# Tuning a minibinder against a DUF2147 protein

The target is a DUF2147 domain-containing protein from Catalimonadaceae.

Target sequence: MKSIVLSLILFSIHFNLLAQDAKAVIGVWYTADQRGKVEIYPCEDEYCGKLVWMKDPNGPDGKPRKDVENPDPALQNRTIQGLQILKNLEYDEDGEYEDGEIYDPESGKTYSCLMRLSEDGNNLEIRGYIGFSLIGRSEEWTRTK

Starting minibinder: MSFRSKPNGKNGDKLEEIRDFLEEIAEAVVEIEKDVKAGKKSLSEYAKELKKGIKSLEKIIEEIEDPKLKESHELLLVLYRAFLKLLQ

A model of the two together, with the target as the first chain:
Amino acid sequence: MKSIVLSLILFSIHFNLLAQDAKAVIGVWYTADQRGKVEIYPCEDEYCGKLVWMKDPNGPDGKPRKDVENPDPALQNRTIQGLQILKNLEYDEDGEYEDGEIYDPESGKTYSCLMRLSEDGNNLEIRGYIGFSLIGRSEEWTRTK
Amino acid sequence: MSFRSKPNGKNGDKLEEIRDFLEEIAEAVVEIEKDVKAGKKSLSEYAKELKKGIKSLEKIIEEIEDPKLKESHELLLVLYRAFLKLLQ
Repeated sequence: MKSIVLSLILFSIHFNLLAQDAKAVIGVWYTADQRGKVEIYPCEDEYCGKLVWMKDPNGPDGKPRKDVENPDPALQNRTIQGLQILKNLEYDEDGEYEDGEIYDPESGKTYSCLMRLSEDGNNLEIRGYIGFSLIGRSEEWTRTK
Repeated sequence: MSFRSKPNGKNGDKLEEIRDFLEEIAEAVVEIEKDVKAGKKSLSEYAKELKKGIKSLEKIIEEIEDPKLKESHELLLVLYRAFLKLLQ
């Protein structure tokens, strides 16, 4: 009896070591150029991301950078730092998060997005794409917390 | 995340962008080959997705005013179309 229970416990531990936890992506990540930090957090049954820090948060006039490239004029006066730029990332398996969106304030464009978390949980590939996920633009973000 | 070329110069910047896109194509072929051999997805299913991507990208390009951003997206469109021909 106890030998069977110990075997089931060891099997469960072994299985967990081979699979990524969906919550492993939660944290604060440096963008590839280290000019921004994105906090990834759960939003309902998905994952979202907010631009919580910018290296250069103010424009040449000394005022906070505004979302001036946004296609909606009503949103153009909002401050870029603090914006939710990732949304709708759905965990699939093995560190993969799919069918999301990423907003780029520099261009005002929104792209489809997926994320892939490294096995050690400290590197995050962010891929933006348009209608075909295998070909797009990818960056590697690094965990800060 | 940006689809524009990295700001660092003129012709060297364009050649790096082309190399990056070609590397993306090579990686896509590896993933497609894996999926097809595993029976997970067919070449025709991938071609259908790529056709959707081409249509979406064409619409986005019509809305881009910035010449550099437009050129970057047009390069991606050329690559999508070339890759579709290879899948057919």

All structures and binding effects described here are computational predictions, not experimental measurements.

## The N-terminal loop and the area around target I130

Step 1 makes two substitutions in the binder, F3M and G53T. F3, in the N-terminal loop, rests against target Y111, G128 and R137, while G53 in helix 2 grazes target I130 and G131. Predicted affinity falls sharply, and no reliable bound structure emerges. Losing the aromatic ring could be responsible, as could adding a branched side chain where glycine left room.

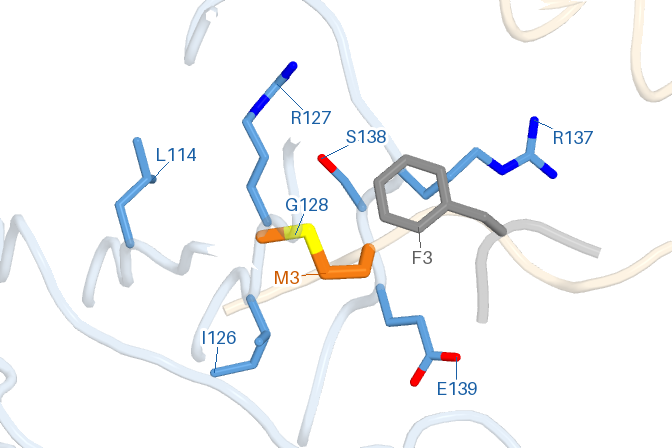
F3M, with the variant overlaid on the earlier pose near target I126, G128, R137 and E139; the old side chain is gray, the new one orange and the target's residues blue. The close-ups each come from a single predicted structure, whose polar contacts are dashed; the text goes by what most predictions agree on, which may be fewer bonds.

Step 2 tries Y80D in helix 3. The tyrosine hydrogen bonds to the backbone of target I130 and I135 and lies against the side chains of target F132 and I135. The variant is predicted to bind far more weakly, with no dependable placement on the target. Aspartate is probably too short to reach that backbone, and its charge suits the greasy surroundings poorly.

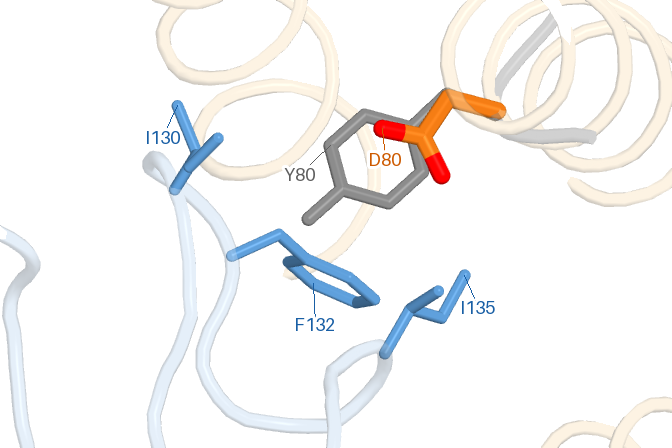
Y80D beside target I130, F132 and I135.

Step 3, L57F, enlarges a helix 2 leucine that contacts target I130. The result is a large predicted loss, again without a convincing complex. Both side chains are hydrophobic, so shape is the likely problem: a rigid ring may not fit where leucine does.

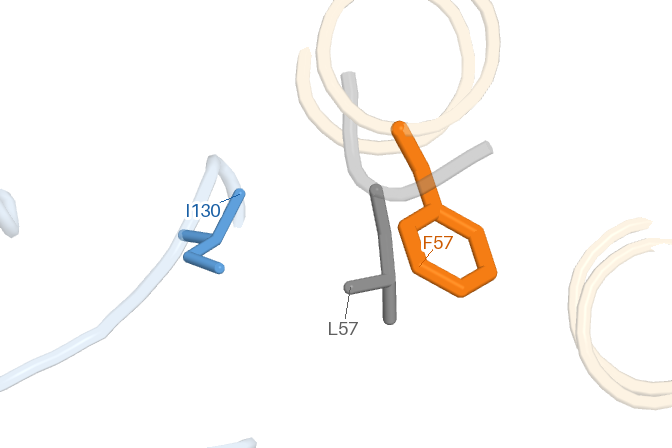
L57F next to target I130.

## Helix 3 and the binder's loops

In step 4, F83L shrinks a helix 3 residue that sits against target F132 and I135. Predicted affinity rises substantially, and this variant becomes the parent sequence, on which further substitutions are made.

Leucine keeps both contacts, and the interface adjusts elsewhere. The backbone of binder S2 gains a hydrogen bond to target E139, binder R4 leans on target E106, and binder E24 moves its salt bridge from target R127 to R137. Binder F21 and A28 lose contact with target R137 and L134, respectively. The smaller side chain may let the binder settle more comfortably.

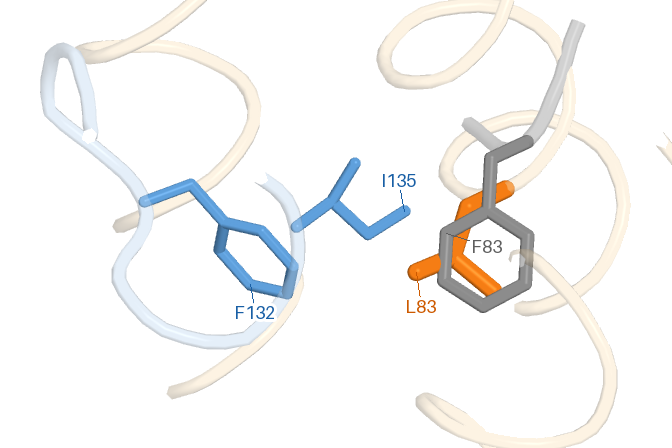
F83L with target F132 and I135.

Step 5 introduces F3N alone, replacing the ring that lies on target Y111, G128 and R137. This version is predicted to bind much more weakly. Asparagine finds no lasting contact, and nearby binder M1 comes away from target I102, I126 and R127. The phenylalanine appears to anchor the start of the chain in a way a small polar residue cannot.

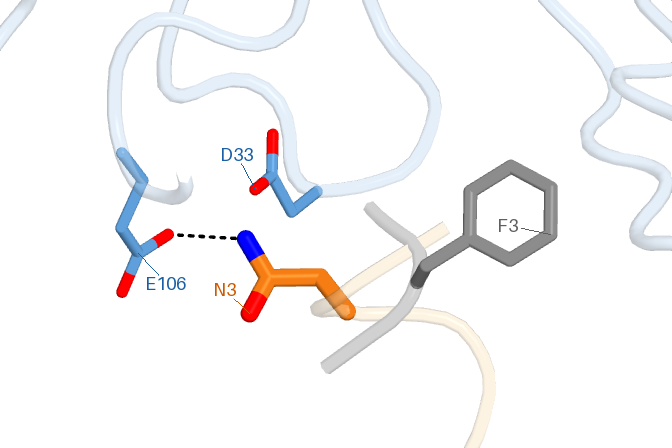
F3N, with the old binder overlaid on the new pose and target D33 and E106 drawn.

Step 6 combines I64V, at a loop residue that only brushes target K109, with L83F, which restores the ring beside target F132 and I135. A large predicted loss follows. Both positions keep their partners, but the S2 hydrogen bond and the E24 salt bridge gained in step 4 disappear, and binder L76 leaves target I135. That partial reversal points toward position 83, although I64V may contribute.

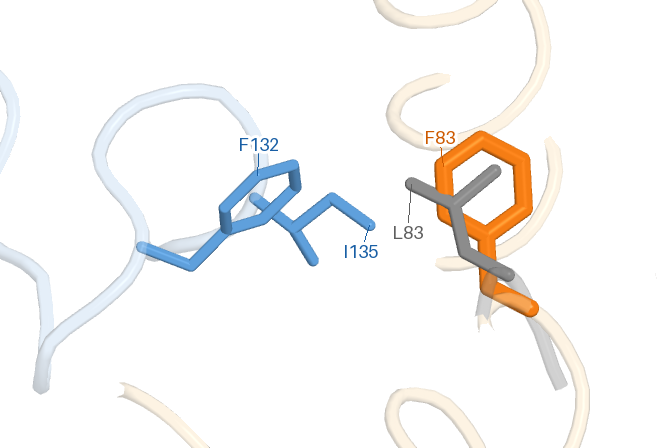
L83F with target F132 and I135.

## Contacts with target Y111, I130 and F132

Step 7 pairs L50M with H73L. L50 in helix 2 touches target F132, and H73 in helix 3 both rests on target Y111 and hydrogen bonds to it. Predicted affinity drops steeply, and the binder has no well-defined position. Leucine cannot make histidine's hydrogen bond, and methionine is more flexible than the leucine it replaces, so either substitution could be at fault.

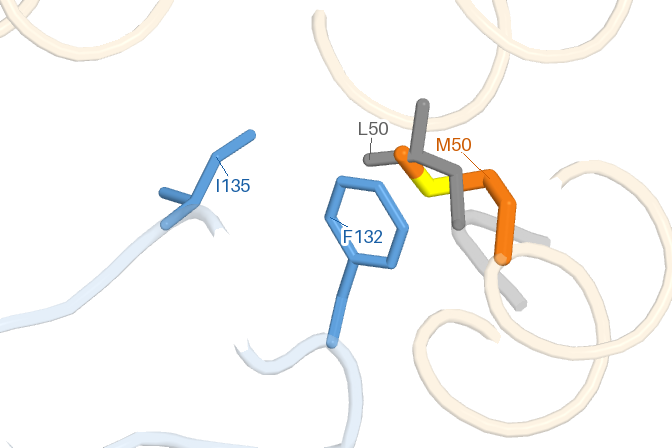
L50M near target F132 and I135.

Step 8 makes S56L in helix 2, where serine only just reaches target I130. The variant is predicted to bind more tightly and becomes the parent sequence. Leucine now nestles against that isoleucine, joining binder L57 and I60. The added hydrophobic burial probably outweighs two losses: the S2 hydrogen bond to target E139 and the packing between binder Y80 and target I130.

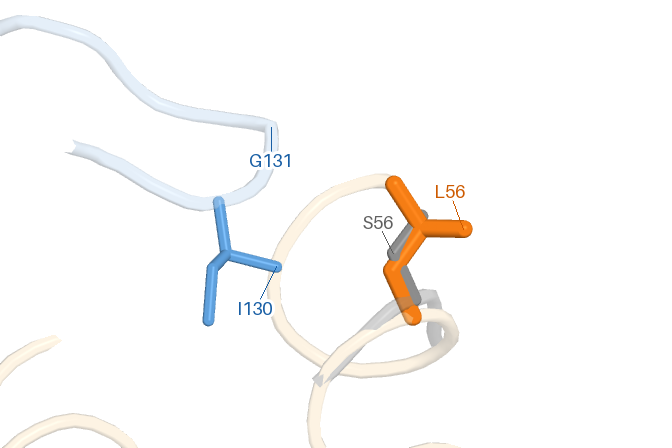
S56L alongside target I130 and G131.

Step 9 is E49Y, at a helix 2 glutamate that leans against target F132. The model predicts much weaker binding and cannot place the binder with any certainty. An aromatic partner for phenylalanine sounds reasonable, but tyrosine may be too bulky for this spot.

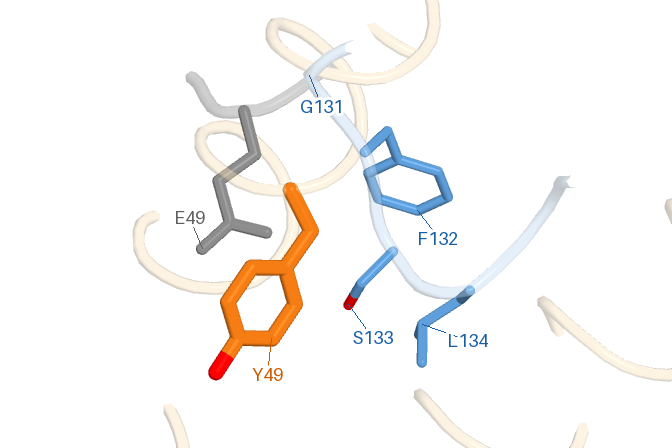
E49Y, with the variant overlaid on the earlier pose beside target G131, F132, S133 and L134.

Step 10 trims the same glutamate next to target F132 with E49A. Predicted affinity is essentially unchanged, so the parent sequence stays. Alanine still touches the target's ring, which suggests that neither glutamate's charge nor its length is needed.

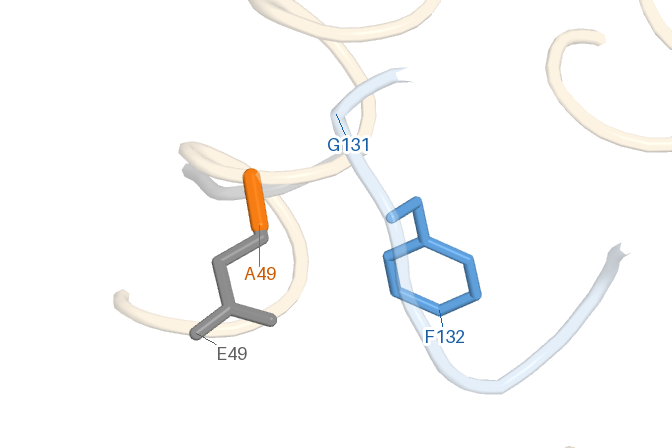
E49A by target G131 and F132.

## Around target R137 and F132

In step 11, S72Y replaces a helix 3 serine at the fringe of target R137. This design is predicted to bind more weakly. Despite its size, tyrosine only skims target G136 and R137, and binder E24 loses its salt bridge to that arginine. The ring may disturb the arginine's surroundings while offering little in return.

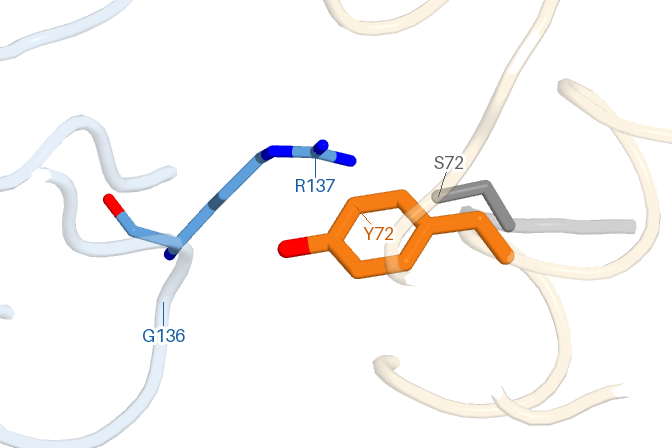
S72Y near target G136 and R137.

Step 12 tests E49Q, removing the charge from the glutamate beside target F132 while keeping its size. Predicted binding holds about level, and the substitution is not kept. Glutamine makes only glancing contact with target G131 and F132. Together with alanine and tyrosine, this suggests a position that contributes little but has limited room.

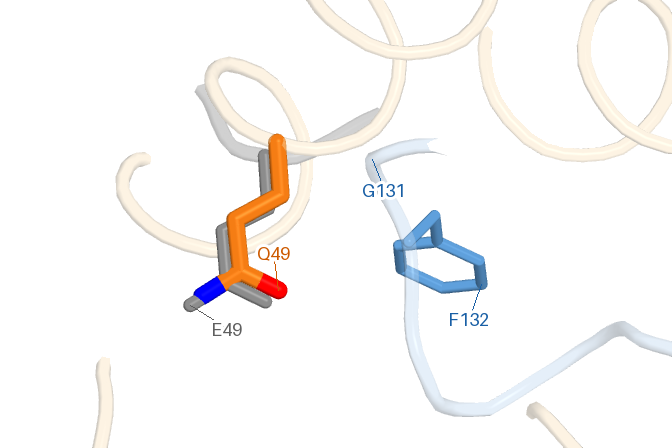
E49Q by target G131 and F132.

Step 13 brings L76M to helix 3, where leucine contacts target I135. There is no clear predicted gain or loss, and leucine stays. Methionine lies against target G136 and R137 instead, apparently trading one contact for others of similar worth.

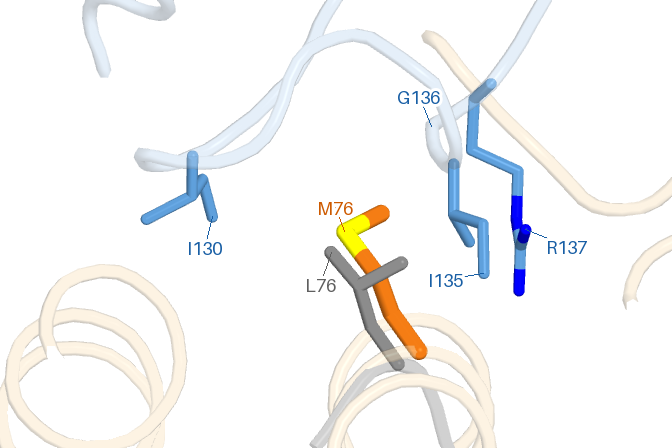
L76M among target I130, I135, G136 and R137.

Step 14 joins M1F with L75E. At this point the binder's M1 touches target I102, R137 and E139, while L75 in helix 3 has only marginal contact with target R137. Predicted affinity rises, and both substitutions enter the parent sequence.

F1 keeps methionine's partners and adds target I126 and G128, spreading across the target's strands. E75 forms a salt bridge with target R137, and binder S72 now hydrogen bonds to that arginine through both backbone and side chain. Broader packing and a complementary charge are each plausible sources of the gain, and this step cannot separate them.

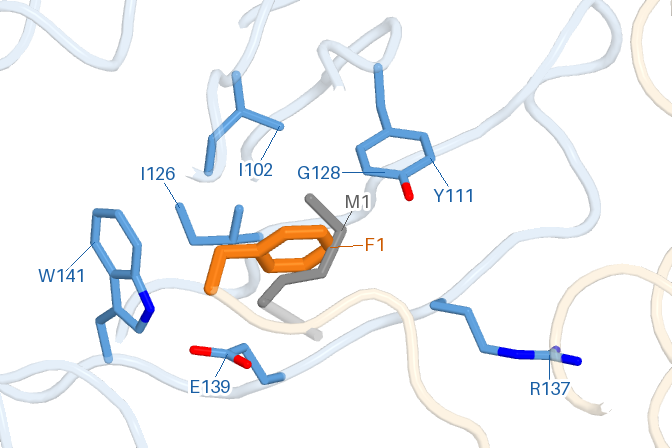
M1F with target I102, Y111, I126, G128, R137, E139 and W141.

## Target K109, the strand surface and the hydrophobic loop

Step 15, E63D, shortens a helix 2 glutamate that forms a salt bridge with target K109. Predicted affinity stays about the same, and the parent sequence is retained. Aspartate hardly reaches the lysine, so this bridge seems to add little, as is common for ion pairs exposed to water.

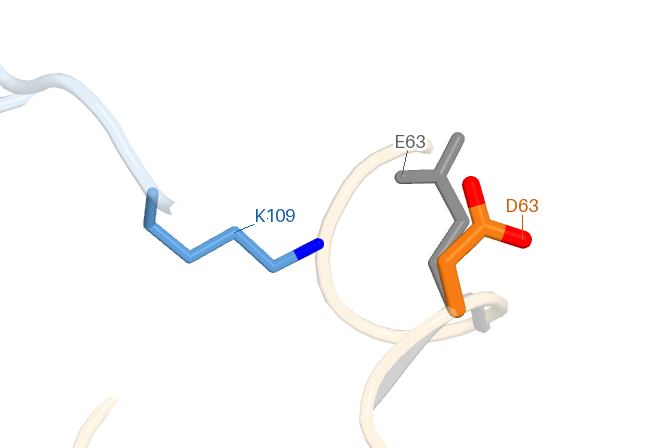
E63D opposite target K109.

Step 16 makes F3K and A28L together. F3 now contacts target Y111, G128, I130 and R137, and A28 in helix 1 touches target I135. The pair gives a large predicted loss.

The binder shifts on the target. L28 still meets target I135, but K3 has no stable partner, and binder F1 slides off target I102, I126 and G128 toward G136. New contacts from binder E49 to target F132 and S133 do not compensate. The resemblance to step 5 suggests a lost F3 anchor, though the larger residue at 28 could also displace the binder.

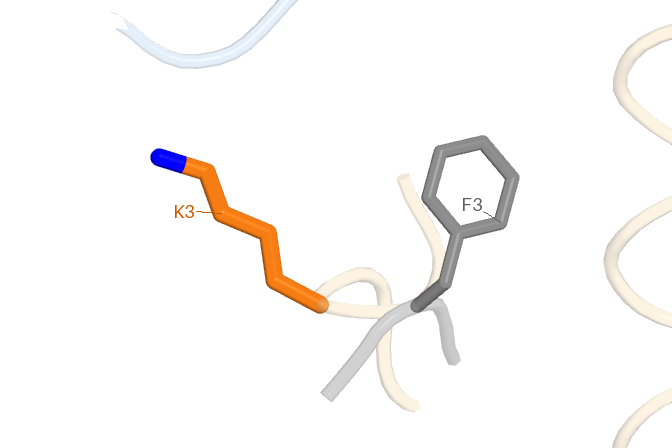
F3K, with the old binder overlaid on the new pose and no target residue close enough to draw.

Step 17 tries Y80I. In this parent sequence, the tyrosine hydrogen bonds to the backbone of target I130, F132 and I135 and presses against the last two. The variant is predicted to bind far more weakly and yields no trustworthy complex. Since aspartate also fares badly, neither polarity nor hydrophobicity alone seems sufficient. Tyrosine supplies both, with the length to reach the target's backbone.

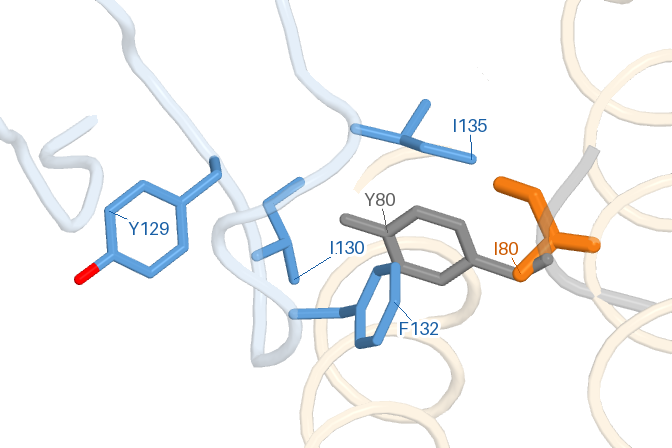
Y80I, with the variant overlaid on the earlier pose beside target Y129, I130, F132 and I135.

Step 18 couples S2T with L50F. The backbone of S2 is again hydrogen bonded to target E139, and L50 sits against target F132. Predicted affinity falls a long way. Both new residues preserve those contacts, but binder I32 separates from target L134 and binder L83 from target F132. The larger ring at 50 may push its neighbors away from the target, though an effect of threonine cannot be excluded.

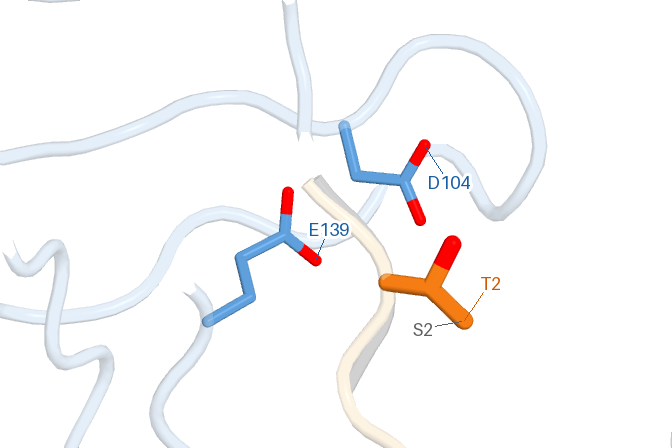
S2T near target D104 and E139.

## What this target wants from a binder

The best design is the one from step 14. It carries M1F, S56L, L75E and F83L, and is predicted to bind far more tightly than the starting minibinder.

Final sequence: FSFRSKPNGKNGDKLEEIRDFLEEIAEAVVEIEKDVKAGKKSLSEYAKELKKGIKLLEKIIEEIEDPKLKESHEELLVLYRALLKLLQ

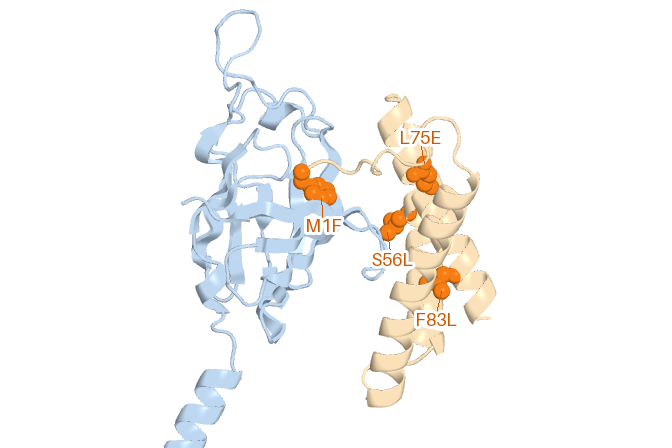
The whole final complex, with the target pale blue, the binder pale orange and the side chains that differ from the start shown as orange spheres.

The predictions favor a close hydrophobic fit around the target loop containing I130, F132, L134 and I135. Binder Y80 is central, combining a ring for packing with a hydroxyl for the loop's backbone. Around it, leucine is the preferred residue among those tried at binder positions 56 and 57, facing target I130, and at 83, facing target F132. The modelled complex also retains binder L50 against target F132 and binder H73 against target Y111, although neither is tested alone.

On the target's strands, the predictions favor phenylalanine at binder position 3. They also favor the combination of phenylalanine at 1 and glutamate at 75, the latter pairing with target R137 alongside a small hydrogen-bonding serine at 72. There is more freedom at binder positions 49 (glutamate, alanine or glutamine), 63 (glutamate or aspartate) and 76 (leucine or methionine).

The substitutions to avoid, by these predictions, are aromatic rings at binder positions 49, 57, 72 and 83, polar replacements for F3, and side chains at 80 that give up tyrosine's combination of packing and backbone hydrogen bonds.